The starting design is a helical minibinder of 91 residues, modelled with its first, second and fourth helices against a monooxygenase from Pseudomonadota.

Starting binder: SEEELAKELVESANNGFYIFFAMGIIMELAEKDEKKAEAALKELGKKLLASEDAKALLESFEYSFEEFYPQYKSEILRREYERIIRAARKR

Target: MITEYVLFDVPKTMTREQVVAGMRAVAPKWRAMPDLIRKTFVYDPDGGQTGAFYLWKNKAAAVRAHDAAWREGVLKNFGSVPVIRYFQTPLVVDNALQETIEEVSVA

The predicted pose of the binder on its target:
């Protein structure tokens, strides 16, 4: 499992309602994404940033979703390069859903 | 409301962020009220075509439509989108 952190600059003139509406509008795409385990949308109004943490089955899925063409499109259309970071994710605990997700390795 | 948010975003649509978010709300609105969604998309197109930056804004408009359309598949919005693109090509 891989956690992908993606952060965008968002115009500070956008209201919280407008930002959240945009998150809701893209949700169907991510609900249909085959190798995505979880997407957690995040918003920092004070910093003027929005984005998400993605939990992917593997890094290849993350790179296919956020490839070079995607990054170029973000720069062209949104005016800034997104911050992207990757973290290995051996374990997830989710008390709201009563789940523990552990990466299974065959030694 | 989605209609009110669409109107606000369309009125502010002077860059790619506002265009993208306006398109998203318009797509959601189409699932509830296709006539209002079509009207909002038409107003967005009018604003972009009248802009001094029409070329760049229309590129963001195309980008945004292609990002949302595969999941929403609104035929009414696709037809209006094509009308706007055809009008843009005549400029």
């Amino acid at each position: 499992m891989i956690t992908e952190y993606v952060l965008f600059d968002v115009p500070k003139t956008m209201t919280r309602e407008q930002v959240v509406a945009g998150m809701r509008a893209v949700a169907p795409k991510w609900r249909a994404m085959p190798d995505l385990i979880r997407k957690t949308f995040v918003y920092d109004p004070d910093g003027g940033q929005t984005g998400a943490f993605y939990l992917w089955k593997n890094k290849a899925a993350a790179v296919r979703a956020h490839d070079a063409a995607w990054r170029e499109g973000v720069l062209k259309n949104f005016g800034s390069v997104p911050v992207i970071r990757y973290f290995q994710t051996p374990l997830v605990v989710d008390n709201a859903l009563q789940e523990t997700i552990e990466e299974v390795s065959v030694a | 409301s989605e209609e009110e948010l669409a109107k606000e975003l369309v009125e502010s649509a002077n860059n790619g962020f506002y265009i993208f978010f306006a398109m998203g709300i318009i797509m959601e609105l189409a699932e509830k009220d296709e006539k209002k969604a079509e009207a909002a998309l038409k107003e967005l197109g009018k604003k972009l075509l009248a802009s001094e930056d029409a070329k760049a804004l229309l590129e963001s408009f195309e980008y945004s439509f292609e990002e949302f359309y595969p999941q929403y598949k609104s035929e009414i919005l696709r037809r209006e989108y094509e009308r706007i693109i055809r009008a843009a090509r005549k400029r």

The binder's second helix lays Phe17, Tyr18, Phe20 and Phe21 across a largely nonpolar target patch that includes Pro11, Met14, Val26 and Phe78. Its first helix meets target Glu17 and Gln18, while its fourth runs from target Asn77 to Pro28 and Lys29. Every structure and outcome here comes from computation, with no affinity measured.

Q: Binder Gly16, on the second helix, only grazes target Asn77 and Phe78. What does G16L do?

A: The modelled interaction gets far weaker, and no reliable binding arrangement emerges. Glycine has no side chain, so a likely explanation is that leucine needs more room than this close approach allows.

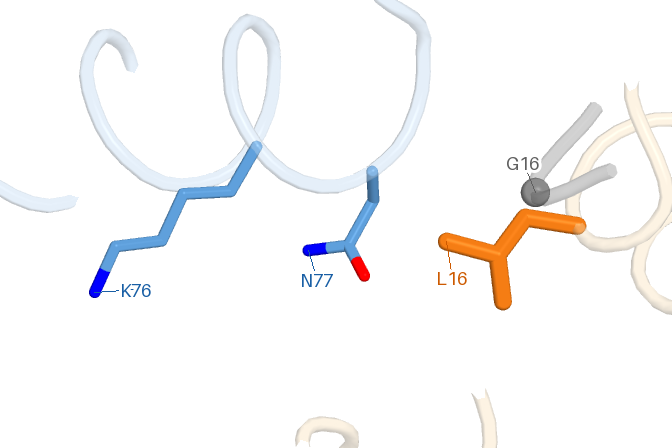
G16L overlaid on the earlier pose near target Lys76 and Asn77, with the old residue in gray, the new one in orange and target residues in blue. In every panel, a dashed line is a polar contact in that particular model; the discussion ignores those that don't recur across predictions.

Q: Binder Phe21 rests against target Met14, Gln18, Val19 and Gly22. How does F21D fare?

A: It underperforms badly in silico, and the binder cannot be placed with confidence. Swapping a large ring for a short, charged side chain probably removes nonpolar packing and puts a carboxylate where burial is costly.

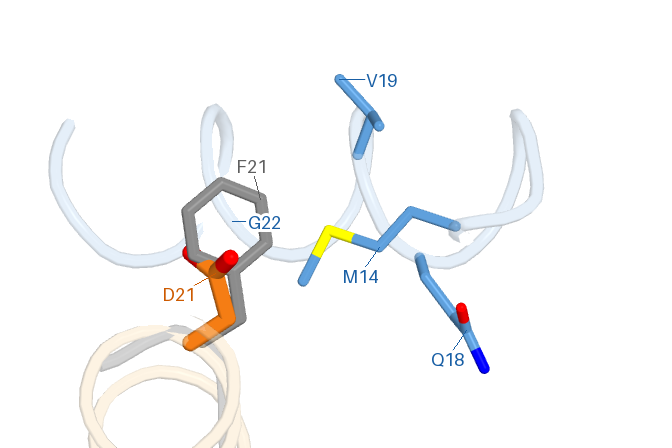
F21D overlaid on the earlier pose, with target Met14, Gln18, Val19 and Gly22.

Q: Farther along that helix, binder Glu28 lies against target Arg24 and Ala25. What happens with E28A?

A: The score is essentially unchanged. Ala28 keeps no lasting contact with the target, which suggests that the glutamate's contacts contribute little.

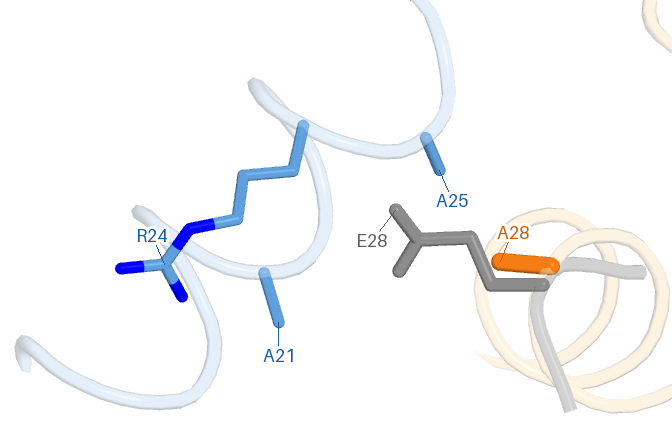
E28A beside target Ala21, Arg24 and Ala25.

Q: E28Q keeps the length of that side chain next to target Arg24 and Ala25 but removes its charge. Does it matter?

A: Predicted binding stays about level. Gln28 touches both residues and adds a hydrogen bond to the backbone of target Arg24, so an extra bond need not bring a gain. The starting design remains the running best.

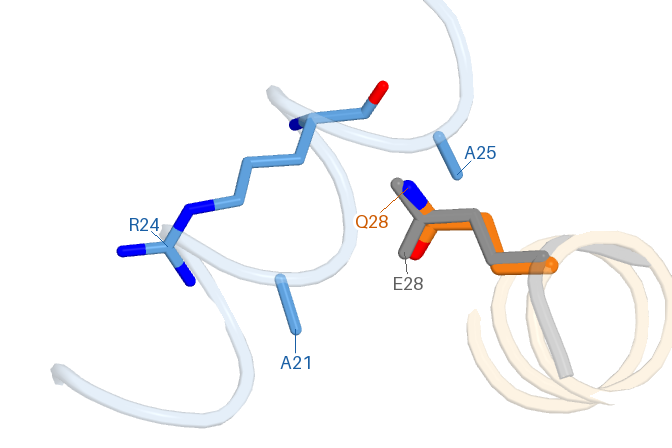
E28Q beside target Ala21, Arg24 and Ala25.

Q: Binder Phe17 covers target Asp9, Val10, Pro11 and Phe78. What follows from F17A?

A: The design is predicted to bind better and becomes the running best. Ala17 still touches target Pro11 and Phe78, and its backbone forms a hydrogen bond with that of target Asn77. Binder Phe21 also reaches target Val10 and Phe78 now. Removing one bulky ring may let the helix settle and a neighbouring ring use the space.

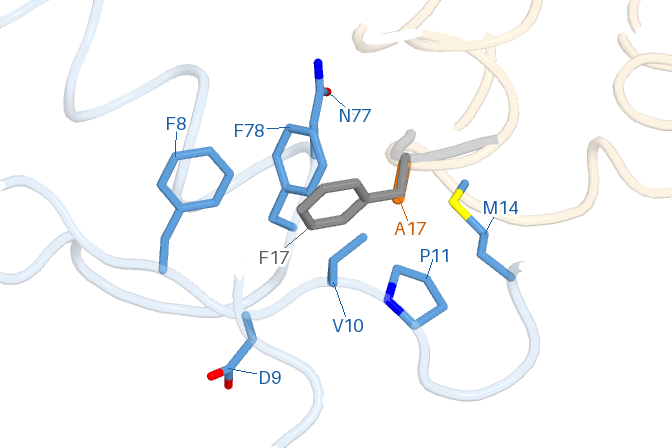
F17A among target residues including Val10, Pro11, Asn77 and Phe78.

Q: On the fourth helix, binder Tyr72 hydrogen-bonds to the backbone of target Ala25. What is the effect of Y72Q?

A: This variant is inferior by the score. Gln72 makes no persistent target contact. Glutamine can form hydrogen bonds too, but it presumably lacks the reach and rigidity that position tyrosine's hydroxyl.

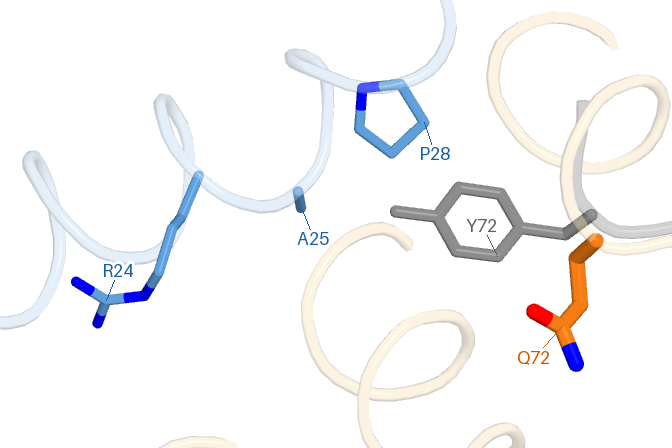
Y72Q near target Arg24, Ala25 and Pro28.

Q: Binder Ala87, on the fifth helix, has no regular contact with the target. Does A87E change anything?

A: The two designs perform about equally in silico. Glu87 is also out of contact, so its charge probably lies too far away to matter. The mutation is not kept.

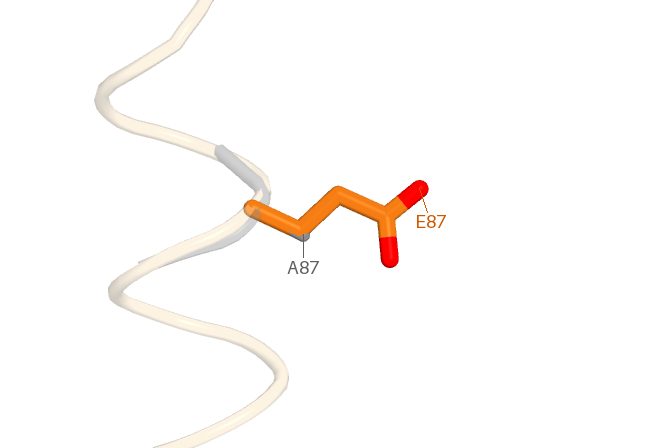
A87E, with no target residue close enough to be drawn.

Q: Binder Glu8 hydrogen-bonds to target Gln18, and binder Gly16 brushes target Asn77. How does E8Y/G16S do?

A: The pair is predicted to bind much worse. Tyr8 leans on target Gln18 and bonds to its backbone, while Ser16 meets target Asn77 and bonds to the backbones of Lys76 and Asn77. Meanwhile, binder Tyr18 loses its hydrogen bond to the backbone of target Thr13. Crowding at position 16 would fit the G16L result, but this step cannot separate the two mutations.

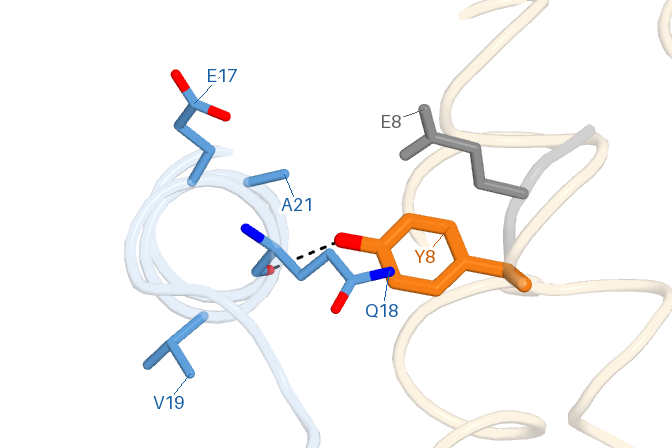
E8Y with target Glu17, Gln18, Val19 and Ala21.

Q: Binder Ser64, on the fourth helix, makes only glancing contact with target Asn77. What comes of S64L?

A: The modelled interaction gets weaker. Leu64 still only skims Asn77, and binder Tyr18 again loses its bond to the backbone of target Thr13. The larger side chain may shift the binder without adding useful packing.

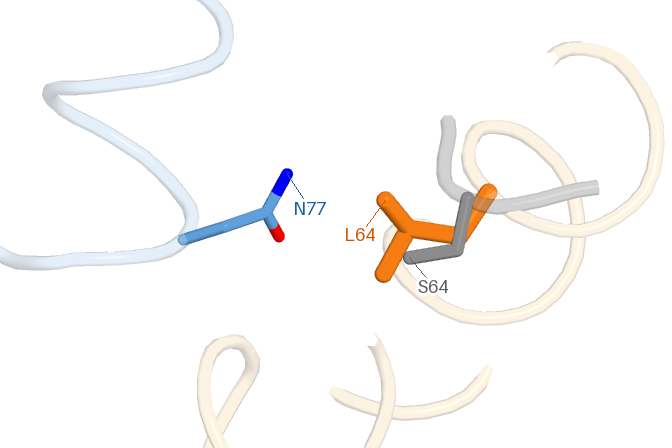
S64L next to target Asn77.

Q: Binder Glu28 touches target Arg24 and Ala25, and binder Gln71 lies over target Pro28 and Lys29. What does E28T/Q71Y bring?

A: It outperforms the running best in silico, so both mutations carry forward alongside F17A. Thr28 touches only target Ala25, Tyr71 keeps glutamine's partners, and binder Tyr72 gains contact with target Pro28. An aromatic face plausibly suits the proline ring and lysine's hydrocarbon stem. The earlier neutral changes at binder position 28 point toward Tyr71 as the cause, though neither mutation is tested alone.

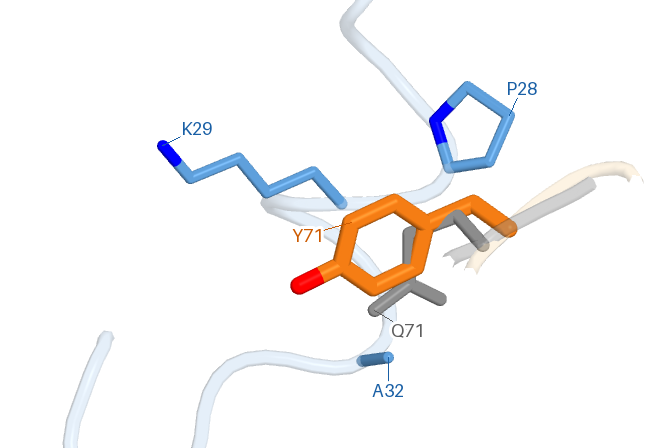
Q71Y with target Pro28, Lys29 and Ala32.

Q: On the first helix, binder Leu5 sits against target Glu17 and Gln18. How does L5I compare?

A: By the score it is roughly a tie, and leucine stays. Ile5 keeps target Gln18 and trades Glu17 for Ala21. This edge of the interface seems to accept either shape.

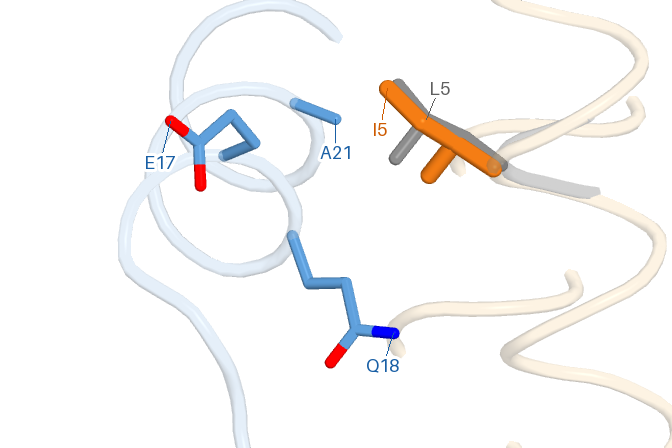
L5I beside target Glu17, Gln18 and Ala21.

Q: Binder Glu59 has no stable target partner, while binder Phe68 presses on target Ala25 and Val26. What happens with E59D/F68L?

A: The variant underperforms in silico. Asp59 just reaches target Lys76, and Leu68 retains Val26 but loses Ala25. Reduced coverage of that nonpolar surface is a reasonable explanation, although aspartate's lower preference for helices could also contribute.

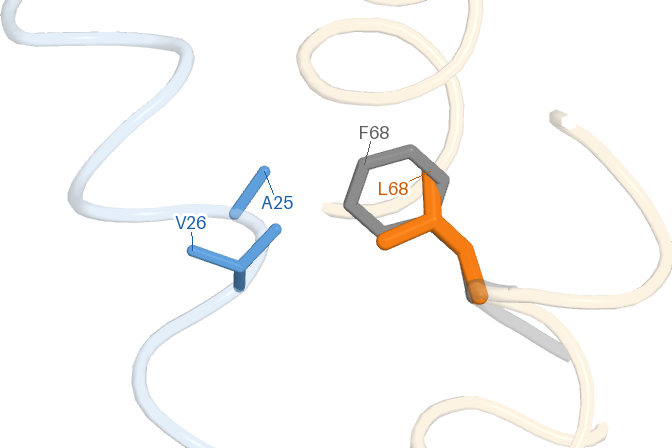
F68L against target Ala25 and Val26.

Q: Binder Met23 makes no sustained target contact, and binder Tyr63 rests on target Gly73 and Asn77. Where does M23F/Y63W land?

A: It is far inferior by the score. Phe23 remains off the target, while Trp63 adds target Trp70 and Phe78 to tyrosine's partners. Elsewhere, binder Leu9 gains target Met14 and binder Ile25 gains target Ala21. However, binder Leu5 and Glu8 lose their respective packing and hydrogen bond with target Gln18, and binder Tyr18 loses its bond to the backbone of target Met14. Bulk from either mutation may tilt the binder away from those interactions.

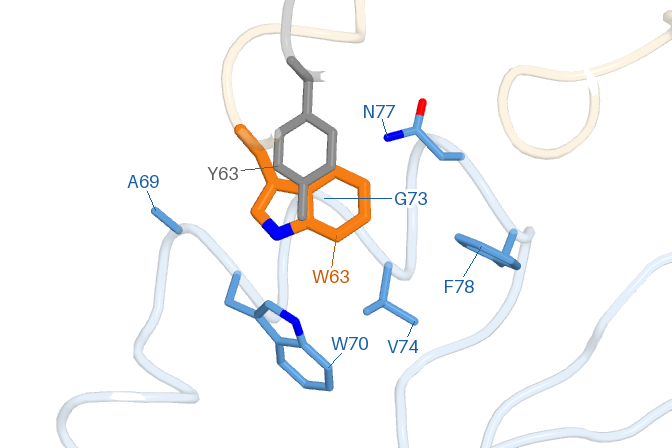
Y63W among target residues including Trp70, Gly73, Asn77 and Phe78.

Q: Binder Glu8 shares a hydrogen bond with target Gln18. What does E8Q do?

A: The modelled interaction holds about steady. Gln8 bonds to the same residue, suggesting that the negative charge is dispensable. The running best keeps Glu8.

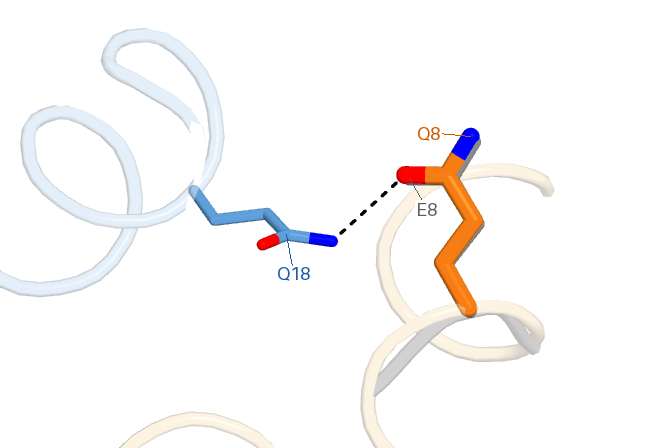
E8Q next to target Gln18.

Q: Binder Tyr71 covers target Pro28 and Lys29. How does Y71K fare?

A: It is predicted to bind worse. Lys71 touches the same residues, and binder Ile25 picks up target Ala21, so the contacts alone do not explain the drop. Lysine may lose out because it lacks a flat face and brings a positive charge near target Lys29.

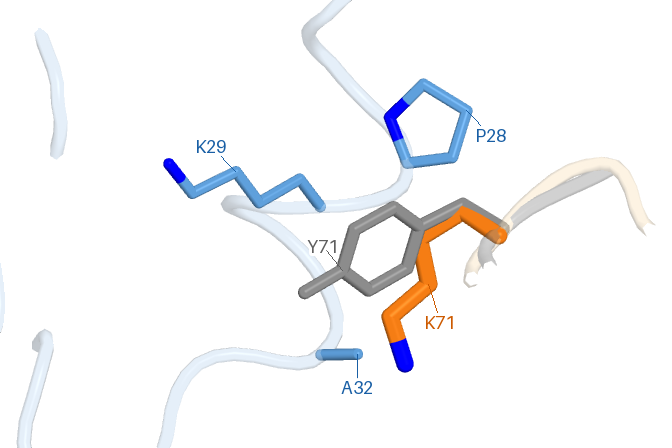
Y71K with target Pro28, Lys29 and Ala32.

Q: Binder Tyr72 now both bonds to the backbone of target Ala25 and leans on target Pro28. What is the result of Y72D?

A: The modelled interaction becomes much weaker. Asp72 holds neither contact, and binder Thr28 slips off target Ala25. Like glutamine, aspartate probably cannot span the gap, and its charge may add a further penalty.

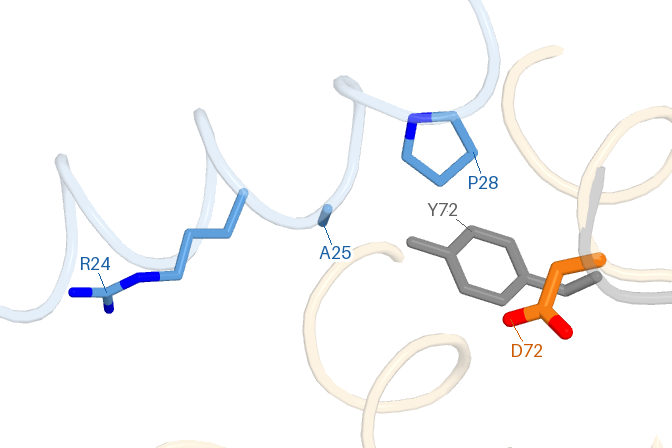
Y72D near target Arg24, Ala25 and Pro28.

The best design overall is F17A/E28T/Q71Y, which is predicted to bind better than the start and has a confidently modelled interface.

Final binder: SEEELAKELVESANNGAYIFFAMGIIMTLAEKDEKKAEAALKELGKKLLASEDAKALLESFEYSFEEFYPYYKSEILRREYERIIRAARKR

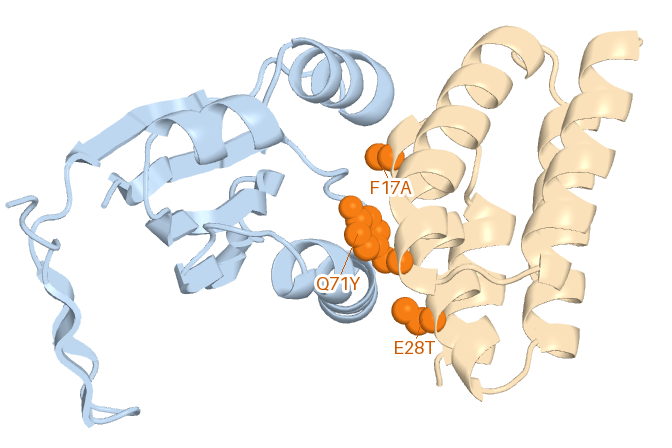
The final complex, with the target in pale blue, the binder in pale orange and the side chains that differ from the start as orange spheres.

For this target, the predictions favor a second helix that fits closely, with small residues beside large ones. That means glycine at binder position 16, alanine over phenylalanine at 17, and a large nonpolar side chain such as Phe21 against target Val10, Met14, Val19 and Phe78. Binder Tyr18 and Phe20 complete this patch in the model, though neither is mutated. Several weaker variants lose a hydrogen bond between Tyr18 and the target backbone, so those bonds look worth preserving.

On the fourth helix, the predictions favor aromatic residues: binder Phe68 over target Ala25 and Val26, Tyr71 over Pro28 and Lys29, and Tyr72 reaching the Ala25 backbone. The final model also retains a hydrogen bond from binder Ser60 to target Asn77 and a salt bridge from binder Glu67 to target Lys29. Binder positions 5, 28 and 87 tolerate the substitutions tried, and position 8 accepts glutamine.

The predictions argue against aspartate at binder position 21, shorter polar residues at 72, lysine at 71 and added bulk at 16 or 64. The pairs E8Y/G16S, E59D/F68L and M23F/Y63W are also best avoided. New contacts do not ensure a predicted gain, particularly when they come at the expense of existing hydrogen bonds.